# Reshaping an antibody Fv against an MmcQ/YjbR family protein

The target was an MmcQ/YjbR family DNA-binding protein from Bacteroidales.

Target sequence: MVIFTESLNIEEVRDYCLAKPFVTEDMPFGDGYVTFRIAGKIFCCLPLARGRIVQLKWNPDEFDDVVETYSYVCQAWHWHKRHMIQFDFDESPIPDSVVQMLIDRSYQYVKGRLTKRQKAELGL

Starting Fv, numbered sequentially along each chain: VH: QVQLVQSGAEVKKPGASVKVSCKASGYIVNYPQIHWVRQAPGQGLEWMGRIFLSHSNTKYAPRLQDRVTMTRDTSTSTVYMELSSLRSEDTAVYYCASSLDGIYYWGQGTTVTVSS VL: DVVMTQSPLSLPVTLGQPASISCKSSQSLLHSNGKTYLNWFQQRPGQSPRRLIYQGSNRAPGVPDRFSGSGSGTDFTLKISRVEAEDVGVYYCLQTLEEPWLFGQGTRLEIK

Computed backbone of the complex, before any changes:
């Protein structure tokens, strides 16, 4: 049995993103911003210099629902309103499974919006 | 630098309302949550509630929920706390506070005095 | 609601000696994510509070290592290994596991 003294840290969030199919990582904004992409499109950003914040690309039609369901989820700063959400998983009591589920939804949203050509090139 | 700057001191009569502002500045303009905490003279800290700057999700302390309203103005990165039907026991220093990058930032405090 | 109880409420200390402050919660502050949502704040005379400890035992940035937090579940302790004159003030614990947030009553630390 794994000892329950471990919880998600920022490196584990990074590894979780990288383990998804076709994901690449880069630092386009400098100063400890790490972005995760599928076919060049961002689904997750970790502003590492700014605590334990996770920023996720989001379906704007679902923005109101997610912020109502999870009080710790809000509009991501520096991004177009309603198109990115964020949360601080160290400051807010968020289950690790919810962190992973929000990342999954973001990844699936961006993957689903790839062009037919992009999907074919990835074997999707 | 991240800063929370509050409006100046207020003197009010019982039954009036007060509206205190808290302007966020620095490298982040959409704090995850802005909390309001008050401290009556010689007393401890009392959490009043919180609001997000980026959207209007609010939560109020049950003891105050009938009299407190929190609002925001995204164009000026400012949140407001309004307390109505003031009583002498509402005399306190009112703080706004937020957490960013593991650091808890507090405004300088706003003294509200309620006296007849 | 998760109620917080501090002891002692007044703590006179000799300079250079250790100090210890207790905080008890009415429910466990351990979340299913393995983190404990207990914070310690310091309020020096005439100043806004500042955070010393988060998640039960983690020192906030810039906090001297003479401050340490310990405990789990419902029982928590803030320790100052060697009290300095600048440590005069009121210390509060705060639970952030659930809303409404509730502070302890405060512990006033004074130099004898």
């Amino acid at each position: 049995m794994v000892i329950f003294t471990e919880s998600l840290n920022i490196e584990e969030v990074r590894d979780y993103c990288l383990a998804k199919p076709f994901v690449t990582e880069d630092m386009p904004f400098g100063d400890g911003y790490v972005t995760f992409r599928i076919a060049g499109k961002i689904f997750c950003c970790l502003p590492l210099a700014r605590g334990r914040i996770v920023q996720l690309k989001w379906n704007p039609d679902e923005f109101d629902d997610v912020v109502e369901t999870y009080s710790y989820v809000c509009q991501a700063w520096h991004w177009h309103k309603r198109h990115m959400i964020q949360f601080d998983f160290d400051e807010s009591p968020i289950p690790d499974s919810v962190v992973q589920m929000l990342i999954d939804r973001s990844y699936q949203y961006v993957k689903g919006r790839l062009t037919k050509r992009q999907k074919a090139e990835l074997g999707l | 630098q991240v800063q929370l700057v509050q409006s100046g001191a207020e003197v009010k009569k019982p039954g009036a309302s007060v509206k205190v502002s808290c302007k966020a500045s620095g490298y982040i303009v959409n704090y995850p949550q802005i909390h309001w905490v008050r401290q009556a003279p010689g007393q401890g800290l009392e959490w009043m509630g919180r609001i997000f700057l980026s959207h209007s999700n609010t939560k109020y302390a049950p003891r105050l929920q009938d009299r407190v309203t929190m609002t925001r103005d995204t164009s000026t990165s400012t949140v407001y706390m309004e307390l109505s039907s003031l009583r002498s026991e509402d005399t306190a220093v009112y703080y706004c506070a937020s957490s960013l990058d593991g650091i808890y930032y507090w405004g300088q405090g706003t003294t509200v005095t309620v006296s007849s | 609601d998760v109620v917080m109880t501090q002891s002692p409420l007044s703590l006179p200390v000799t300079l250079g000696q250790p100090a210890s402050i207790s905080c008890k919660s009415s429910q466990s502050l351990l979340h299913s994510n393995g983190k404990t949502y207990l914070n310690w704040f310091q309020q020096r005379p005439g100043q806004s509070p500042r955070r010393l400890i988060y998640q039960g035992s983690n020192r906030a940035p810039g906090v001297p290592d003479r401050f340490s937090g310990s405990g789990s579940g419902t029982d928590f302790t803030l320790k100052i290994s060697r009290v300095e004159a600048e440590d005069v003030g009121v210390y509060y614990c705060l639970q952030t596991l659930e809303e409404p947030w509730l502070f302890g009553q405060g512990t006033r630390l004074e130099i004898k």

Nothing was measured at the bench; every structure and every effect on binding was predicted by a model.

## Step 1

With heavy-chain I28F + N30S + F52Y + G102V, predicted association with the target seemed to deteriorate from the starting baseline. Of these four residues, only F52 had made substantial contact, lying against target S71, Y72 and C74 from CDR-H2. An added hydroxyl may have crowded that patch, but the variant could not be placed reliably.

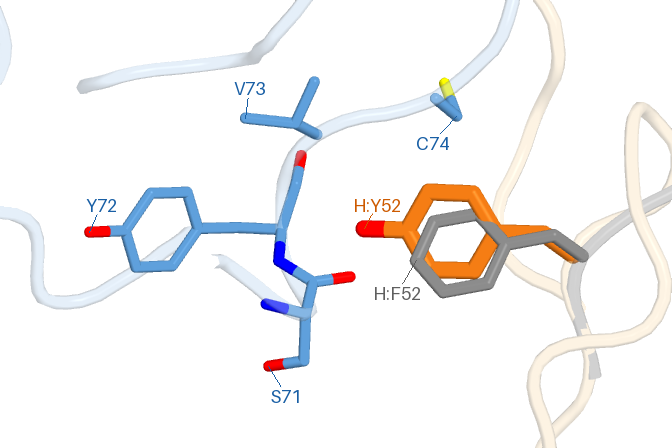
Heavy-chain F52Y overlaid on the earlier pose near target S71 to C74, with the old side chain gray, the new orange and the target blue. Each close-up shows one of several predicted models, with close polar atoms joined by dashes; a bond that most other predictions lack is treated as absent in the text.

## Step 2

The takeaway for heavy-chain Y27F + light-chain S32K was that predicted binding deteriorated. Y27 had rested on target R50, while S32 had no lasting partner. Removing a hydroxyl and adding a positive charge left the binding mode uncertain, with neither swap singled out.

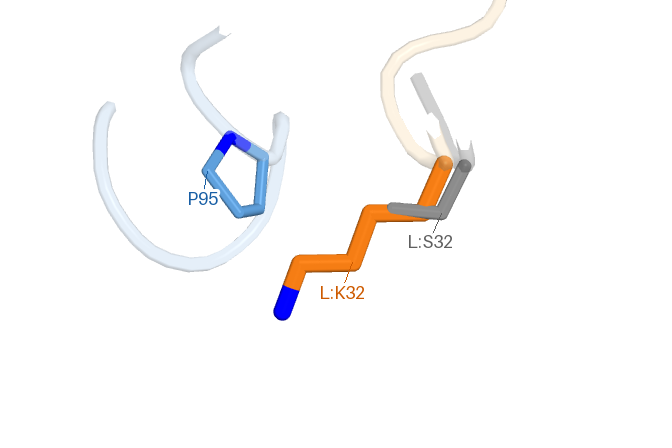
Light-chain S32K overlaid on the earlier pose near target P95.

## Step 3

Next came light-chain N33S + T96S, which tended to worsen modelled binding. N33, in CDR-L1, had hydrogen-bonded to the backbone of target I94, and T96 had grazed target P93. The shorter serine perhaps could not reach that backbone, though no dependable pose emerged to show it.

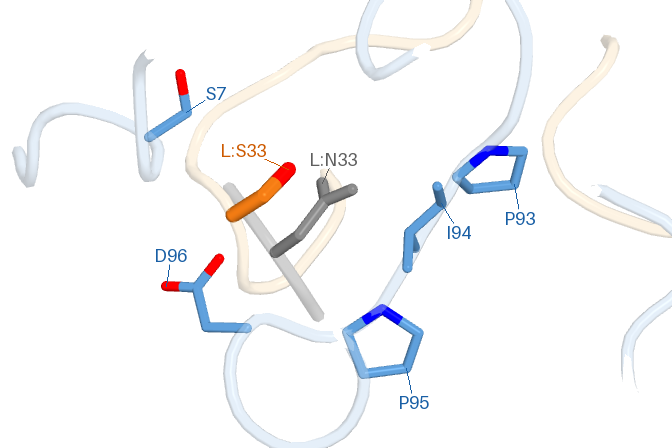
Light-chain N33S near target S7 and P93 to D96.

## Step 4

Predicted affinity after light-chain H31M + Q55K + L97T stood below the baseline's. H31 had lain along target P93, I94 and P95, Q55 had bonded to the backbone of target D90, and L97 was peripheral. The new complex was unresolved, but flexible methionine plausibly suited the prolines less than a flat ring.

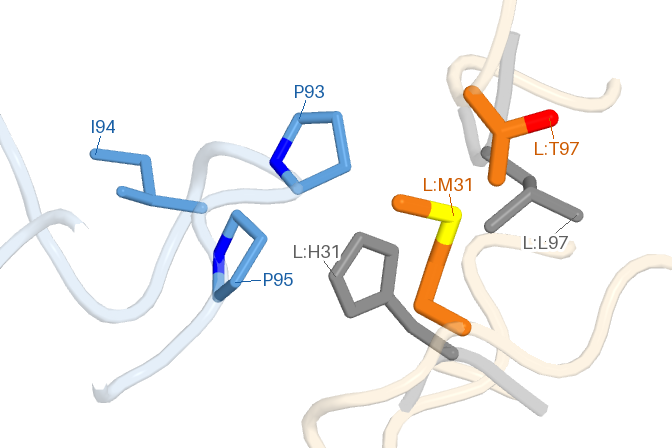
Light-chain H31M + L97T beside target P93, I94 and P95.

## Step 5

The binder was altered by heavy-chain Y27F + Q33N, and its predicted grip loosened. The ring against target R50 again lost its hydroxyl, and a residue brushing target Y72 and S92 was shortened. No convincing complex formed. Both Y27F variants had now fallen back, although each carried another swap.

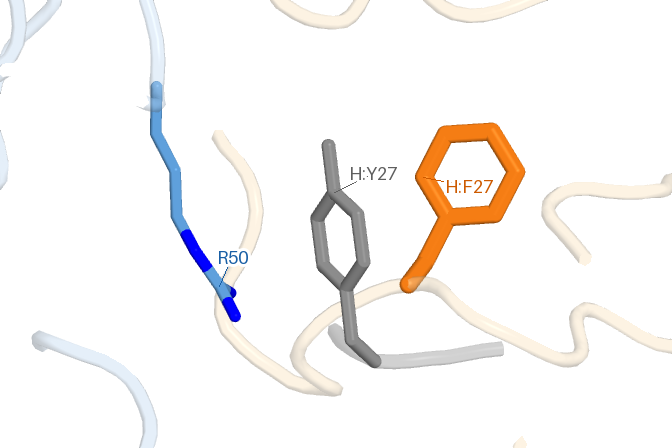
Heavy-chain Y27F overlaid on the earlier pose beside target R50.

## Step 6

With heavy-chain H55K + N57R + D101T, modelled association seemed to weaken. H55 had contacted target V67 and C74 and bonded to the backbone of target V73; N57 had bonded to the V67 backbone, and D101 had met target R50. Long cationic side chains may have fitted those short-range backbone bonds poorly, but their placement was uncertain.

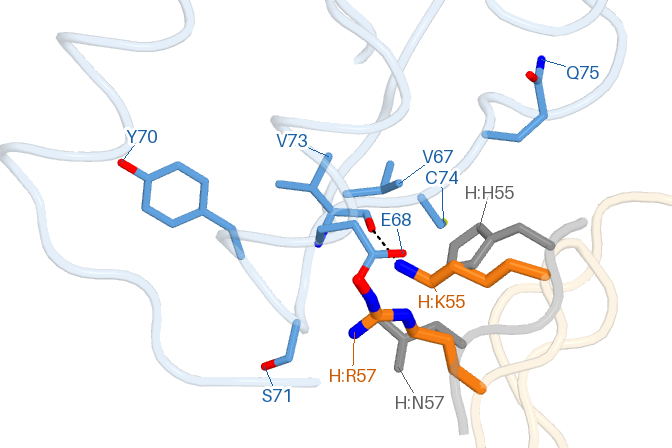
Heavy-chain H55K + N57R near target V67, E68, V73 and C74.

## Step 7

For heavy-chain Y27H + I28V + L100F + light-chain Y37K, the upshot was poorer predicted binding. I28 and L100 had been free of the target, and Y27 had touched its R50. Y37 had covered target S92 and P93 while bonding to the S92 backbone, a double role lysine would struggle to fill. The variant found no settled orientation.

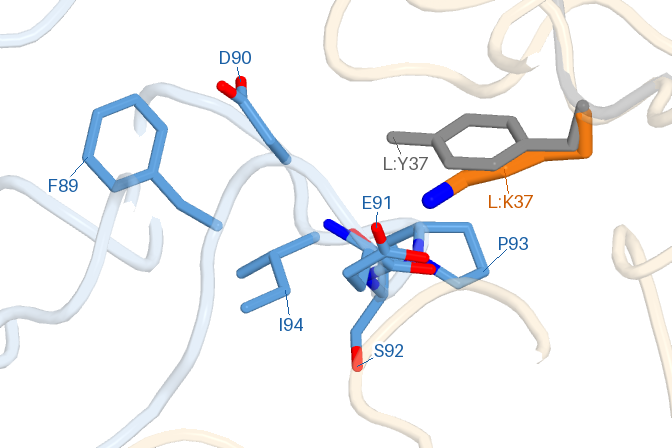
Light-chain Y37K overlaid on the earlier pose near target F89 to I94.

## Step 8

Then came heavy-chain N30D + S99G + D101H + light-chain G34N, which tended to weaken computed binding. In CDR-H3, glycine removed the S99 hydroxyl, a likely partner in its bond to target E91, and histidine replaced the acid beside target R50. The other two positions had contributed little contact. Without a trustworthy pose, the cause stayed open.

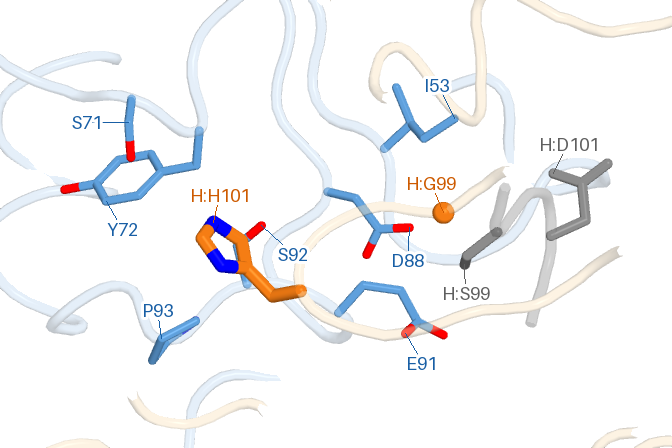
Heavy-chain D101H + S99G overlaid on the earlier pose, with target Y72, D88 and E91 among the residues drawn.

## Step 9

Expected affinity after heavy-chain Y27R + F52Y + N57L + L100I fell short of the baseline's. Arginine put a like charge where Y27 had met target R50, leucine lacked the amide N57 offered the target V67 backbone, and position 52 grew again. Any of these could have hurt; the model could not seat the variant securely.

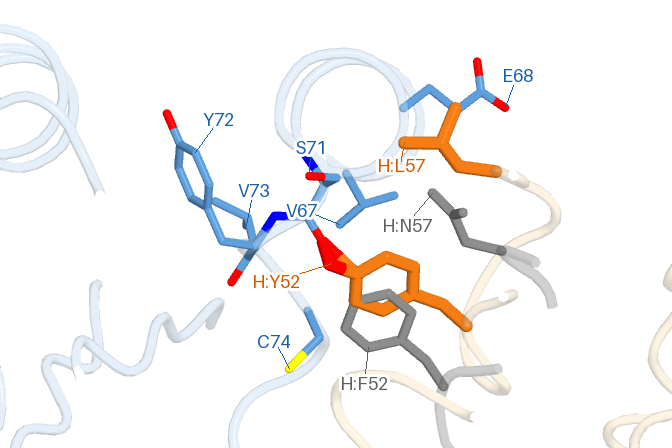
Heavy-chain F52Y + N57L near target V67, E68 and S71 to C74.

## Step 10

The binder received heavy-chain I28F + light-chain H31E + N33Y + L97I, and its modelled hold slackened. Glutamate brought charge to the nonpolar target stretch P93 to P95, and bulky tyrosine replaced the asparagine bonded to target I94. These were likelier culprits than the two outlying swaps, but the geometry was indeterminate. The starting design remained the baseline.

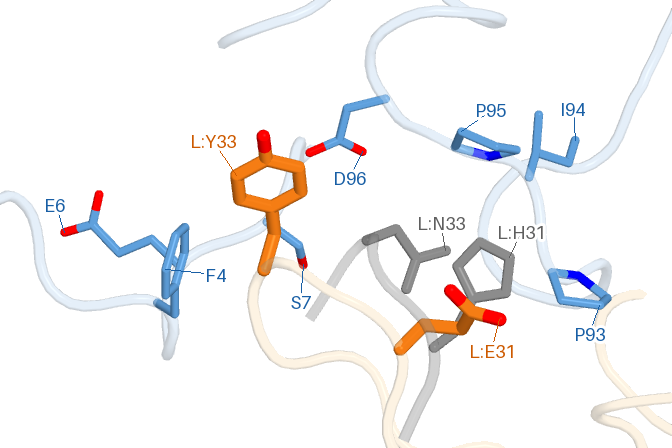
Light-chain N33Y + H31E overlaid on the earlier pose near target S7 and P93 to D96.

## Step 11

With heavy-chain Q33G + F52N, predicted association seemed to improve greatly, and this became the baseline. G33 gave up light contact with target Y72 and S92, and N52 only skimmed target S71 and V73 where phenylalanine had packed. Those losses did not explain the gain. Removing bulk may have let the heavy chain reseat, since its Y27 now lay on target W77 and H78 instead of R50.

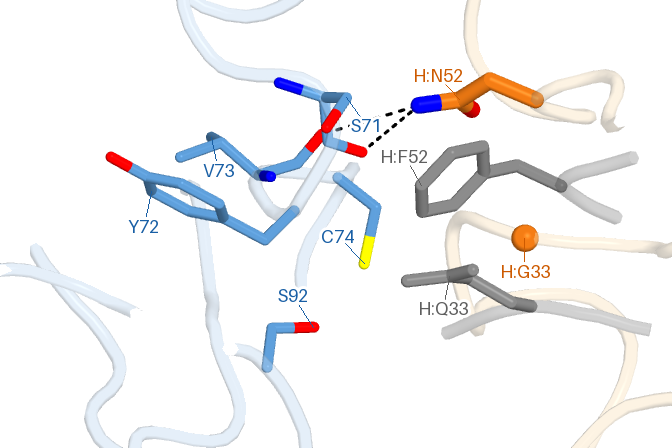
Heavy-chain F52N + Q33G near target S71 to C74 and S92.

## Step 12

The takeaway for heavy-chain Y27N + Y31F + P32R + light-chain S32N was that predicted binding deteriorated sharply. Three CDR-H1 contacts were disturbed together: Y27 with target W77 and H78, Y31 with target D88, and P32 with target Y72 and C74. Losing an aromatic ring or forcing arginine against that largely nonpolar patch could explain it, though no credible pose remained.

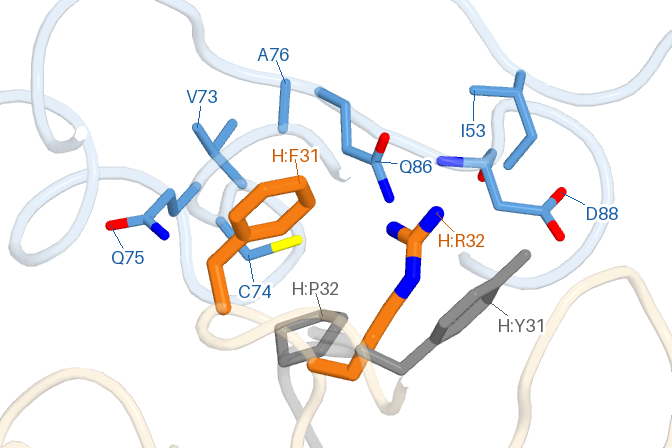
Heavy-chain P32R + Y31F overlaid on the earlier pose near target V73 to A76 and D88.

## Step 13

Next was heavy-chain H55N + light-chain Y37R + T96S, which tended to worsen modelled binding severely. H55 had leaned on target V67 and E68, and Y37 still gripped target S92 and P93. As with lysine earlier, a basic residue at light-chain 37 accompanied an ill-defined complex, suggesting that the tyrosine mattered.

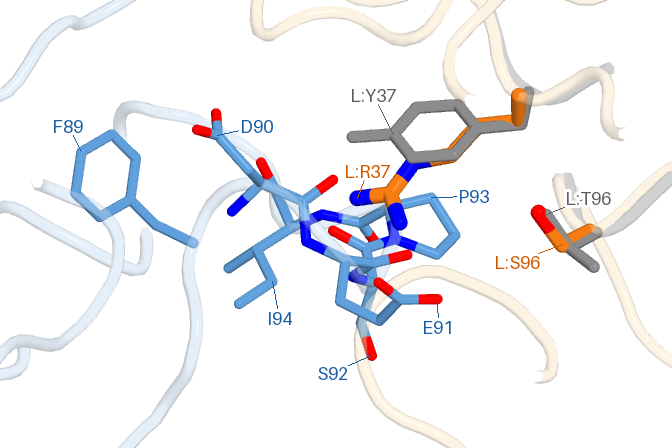
Light-chain Y37R + T96S overlaid on the earlier pose near target F89 to I94.

## Step 14

Predicted affinity after heavy-chain D101G + G102Y + light-chain H31F stood above the baseline's, and all three swaps were kept. Position 101 remained marginal, but Y102 packed against target G51 and D90 and hydrogen-bonded to D90, where glycine had hardly reached the target. F31 added target I94 to the P93 and P95 contacts of histidine, as befitted a more hydrophobic ring. Either aromatic could have contributed.

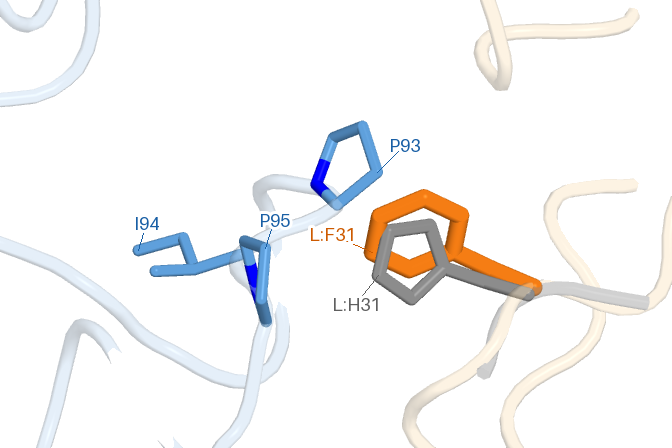
Light-chain H31F against target P93, I94 and P95.

## Step 15

The binder was altered by heavy-chain P32G + G33I + L53A + light-chain Y54R, and its predicted grip tightened, giving a new baseline. I33 took over target Y72 from P32 and also packed on target C74, perhaps using room freed by G32. A53 stayed clear, and R54 only approached target D90 and E91. Elsewhere, heavy-chain Y31 gained target Q75 and A76 and heavy-chain N52 bonded to the target V73 backbone, while heavy-chain S99 lost its packing on target E91.

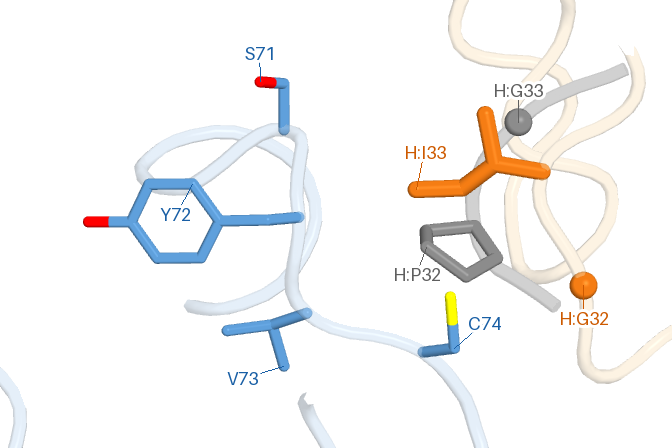
Heavy-chain P32G + G33I beside target S71 to C74.

## Step 16

With light-chain F31R + L97I, computed association seemed to deteriorate markedly. R31 kept only target P93, losing I94 and P95, while position 97 still just grazed P93. Light-chain N33 and K35 lost their bonds to the backbones of target I94 and F89, and new bonds to target E68 and S7 evidently did not compensate. The ring had probably helped position CDR-L1.

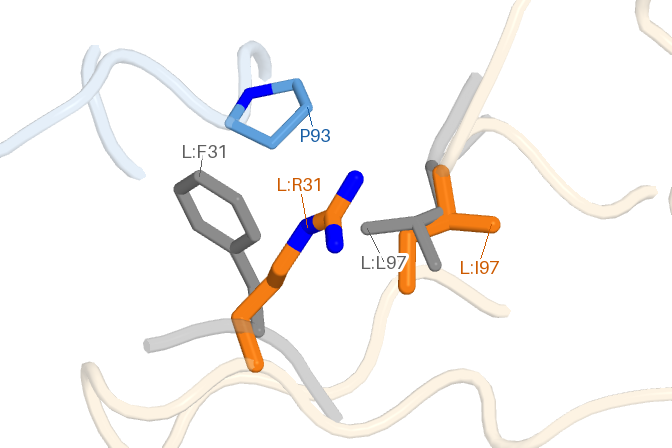
Light-chain F31R + L97I near target P93, with the old binder overlaid on the new pose.

## Step 17

For heavy-chain N52L + S99N + Y102E + light-chain S32G, the upshot was much poorer predicted binding. L52 contacted target V67 and C74 but forfeited backbone bonds to target S71 and V73. E102 lost the tyrosine's bonds to target R52 and D90, and possibly repelled nearby acids. The other two positions had little contact to lose. Heavy-chain I33 also left target Y72 and C74, and gains at target W77 and D90 did not rescue the design.

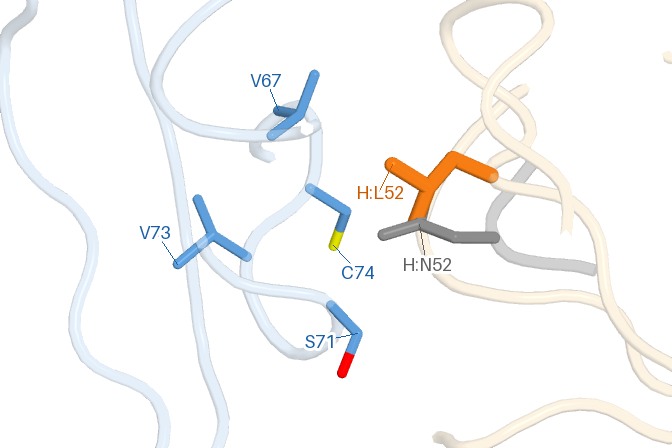
Heavy-chain N52L near target V67, S71, V73 and C74.

## What the target favored

The best design came from step 15 and carried the swaps of steps 11, 14 and 15. It had a confidently modelled interface and was predicted to bind far better than the start.

Final sequence: VH: QVQLVQSGAEVKKPGASVKVSCKASGYIVNYGIIHWVRQAPGQGLEWMGRINASHSNTKYAPRLQDRVTMTRDTSTSTVYMELSSLRSEDTAVYYCASSLGYIYYWGQGTTVTVSS VL: DVVMTQSPLSLPVTLGQPASISCKSSQSLLFSNGKTYLNWFQQRPGQSPRRLIRQGSNRAPGVPDRFSGSGSGTDFTLKISRVEAEDVGVYYCLQTLEEPWLFGQGTRLEIK

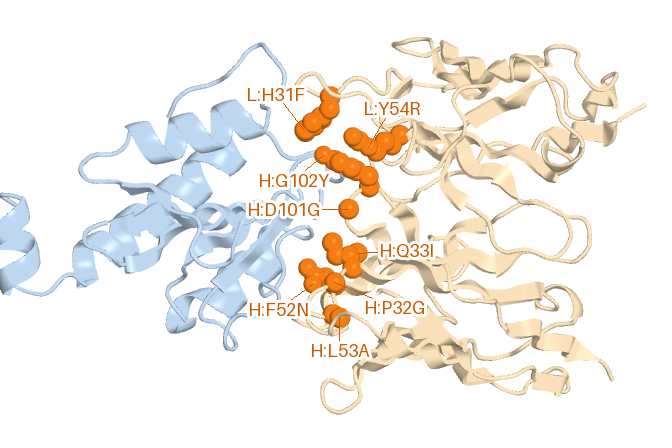
The final complex, with the target pale blue, the binder pale orange and side chains differing from the start as orange spheres.

Along target S71 to W77, the predictions favored heavy-chain residues that combined packing with backbone recognition: a compact polar N52 bonding to S71 and V73, S54 bonding to Q75, and a branched hydrophobe at 33, beside G32, covering Y72 and C74. Heavy-chain Y27, Y31 and L100 gathered on target W77, and H55 lay against the target helix at D64, V67 and E68.

Around target F89 to P95, they favored light-chain aromatics at 31 and 37 for the prolines, with N33 and Q55 bonding to the backbone. Light-chain K35 and R51 formed salt bridges with target D90 and E91, and heavy-chain Y102 linked target R52 and D90.

The predictions argued against charged replacements for light-chain 31 and 37 or heavy-chain 102, and against large or greasy residues at heavy-chain 52. Every swap came in company, so these remain inferences about individual positions.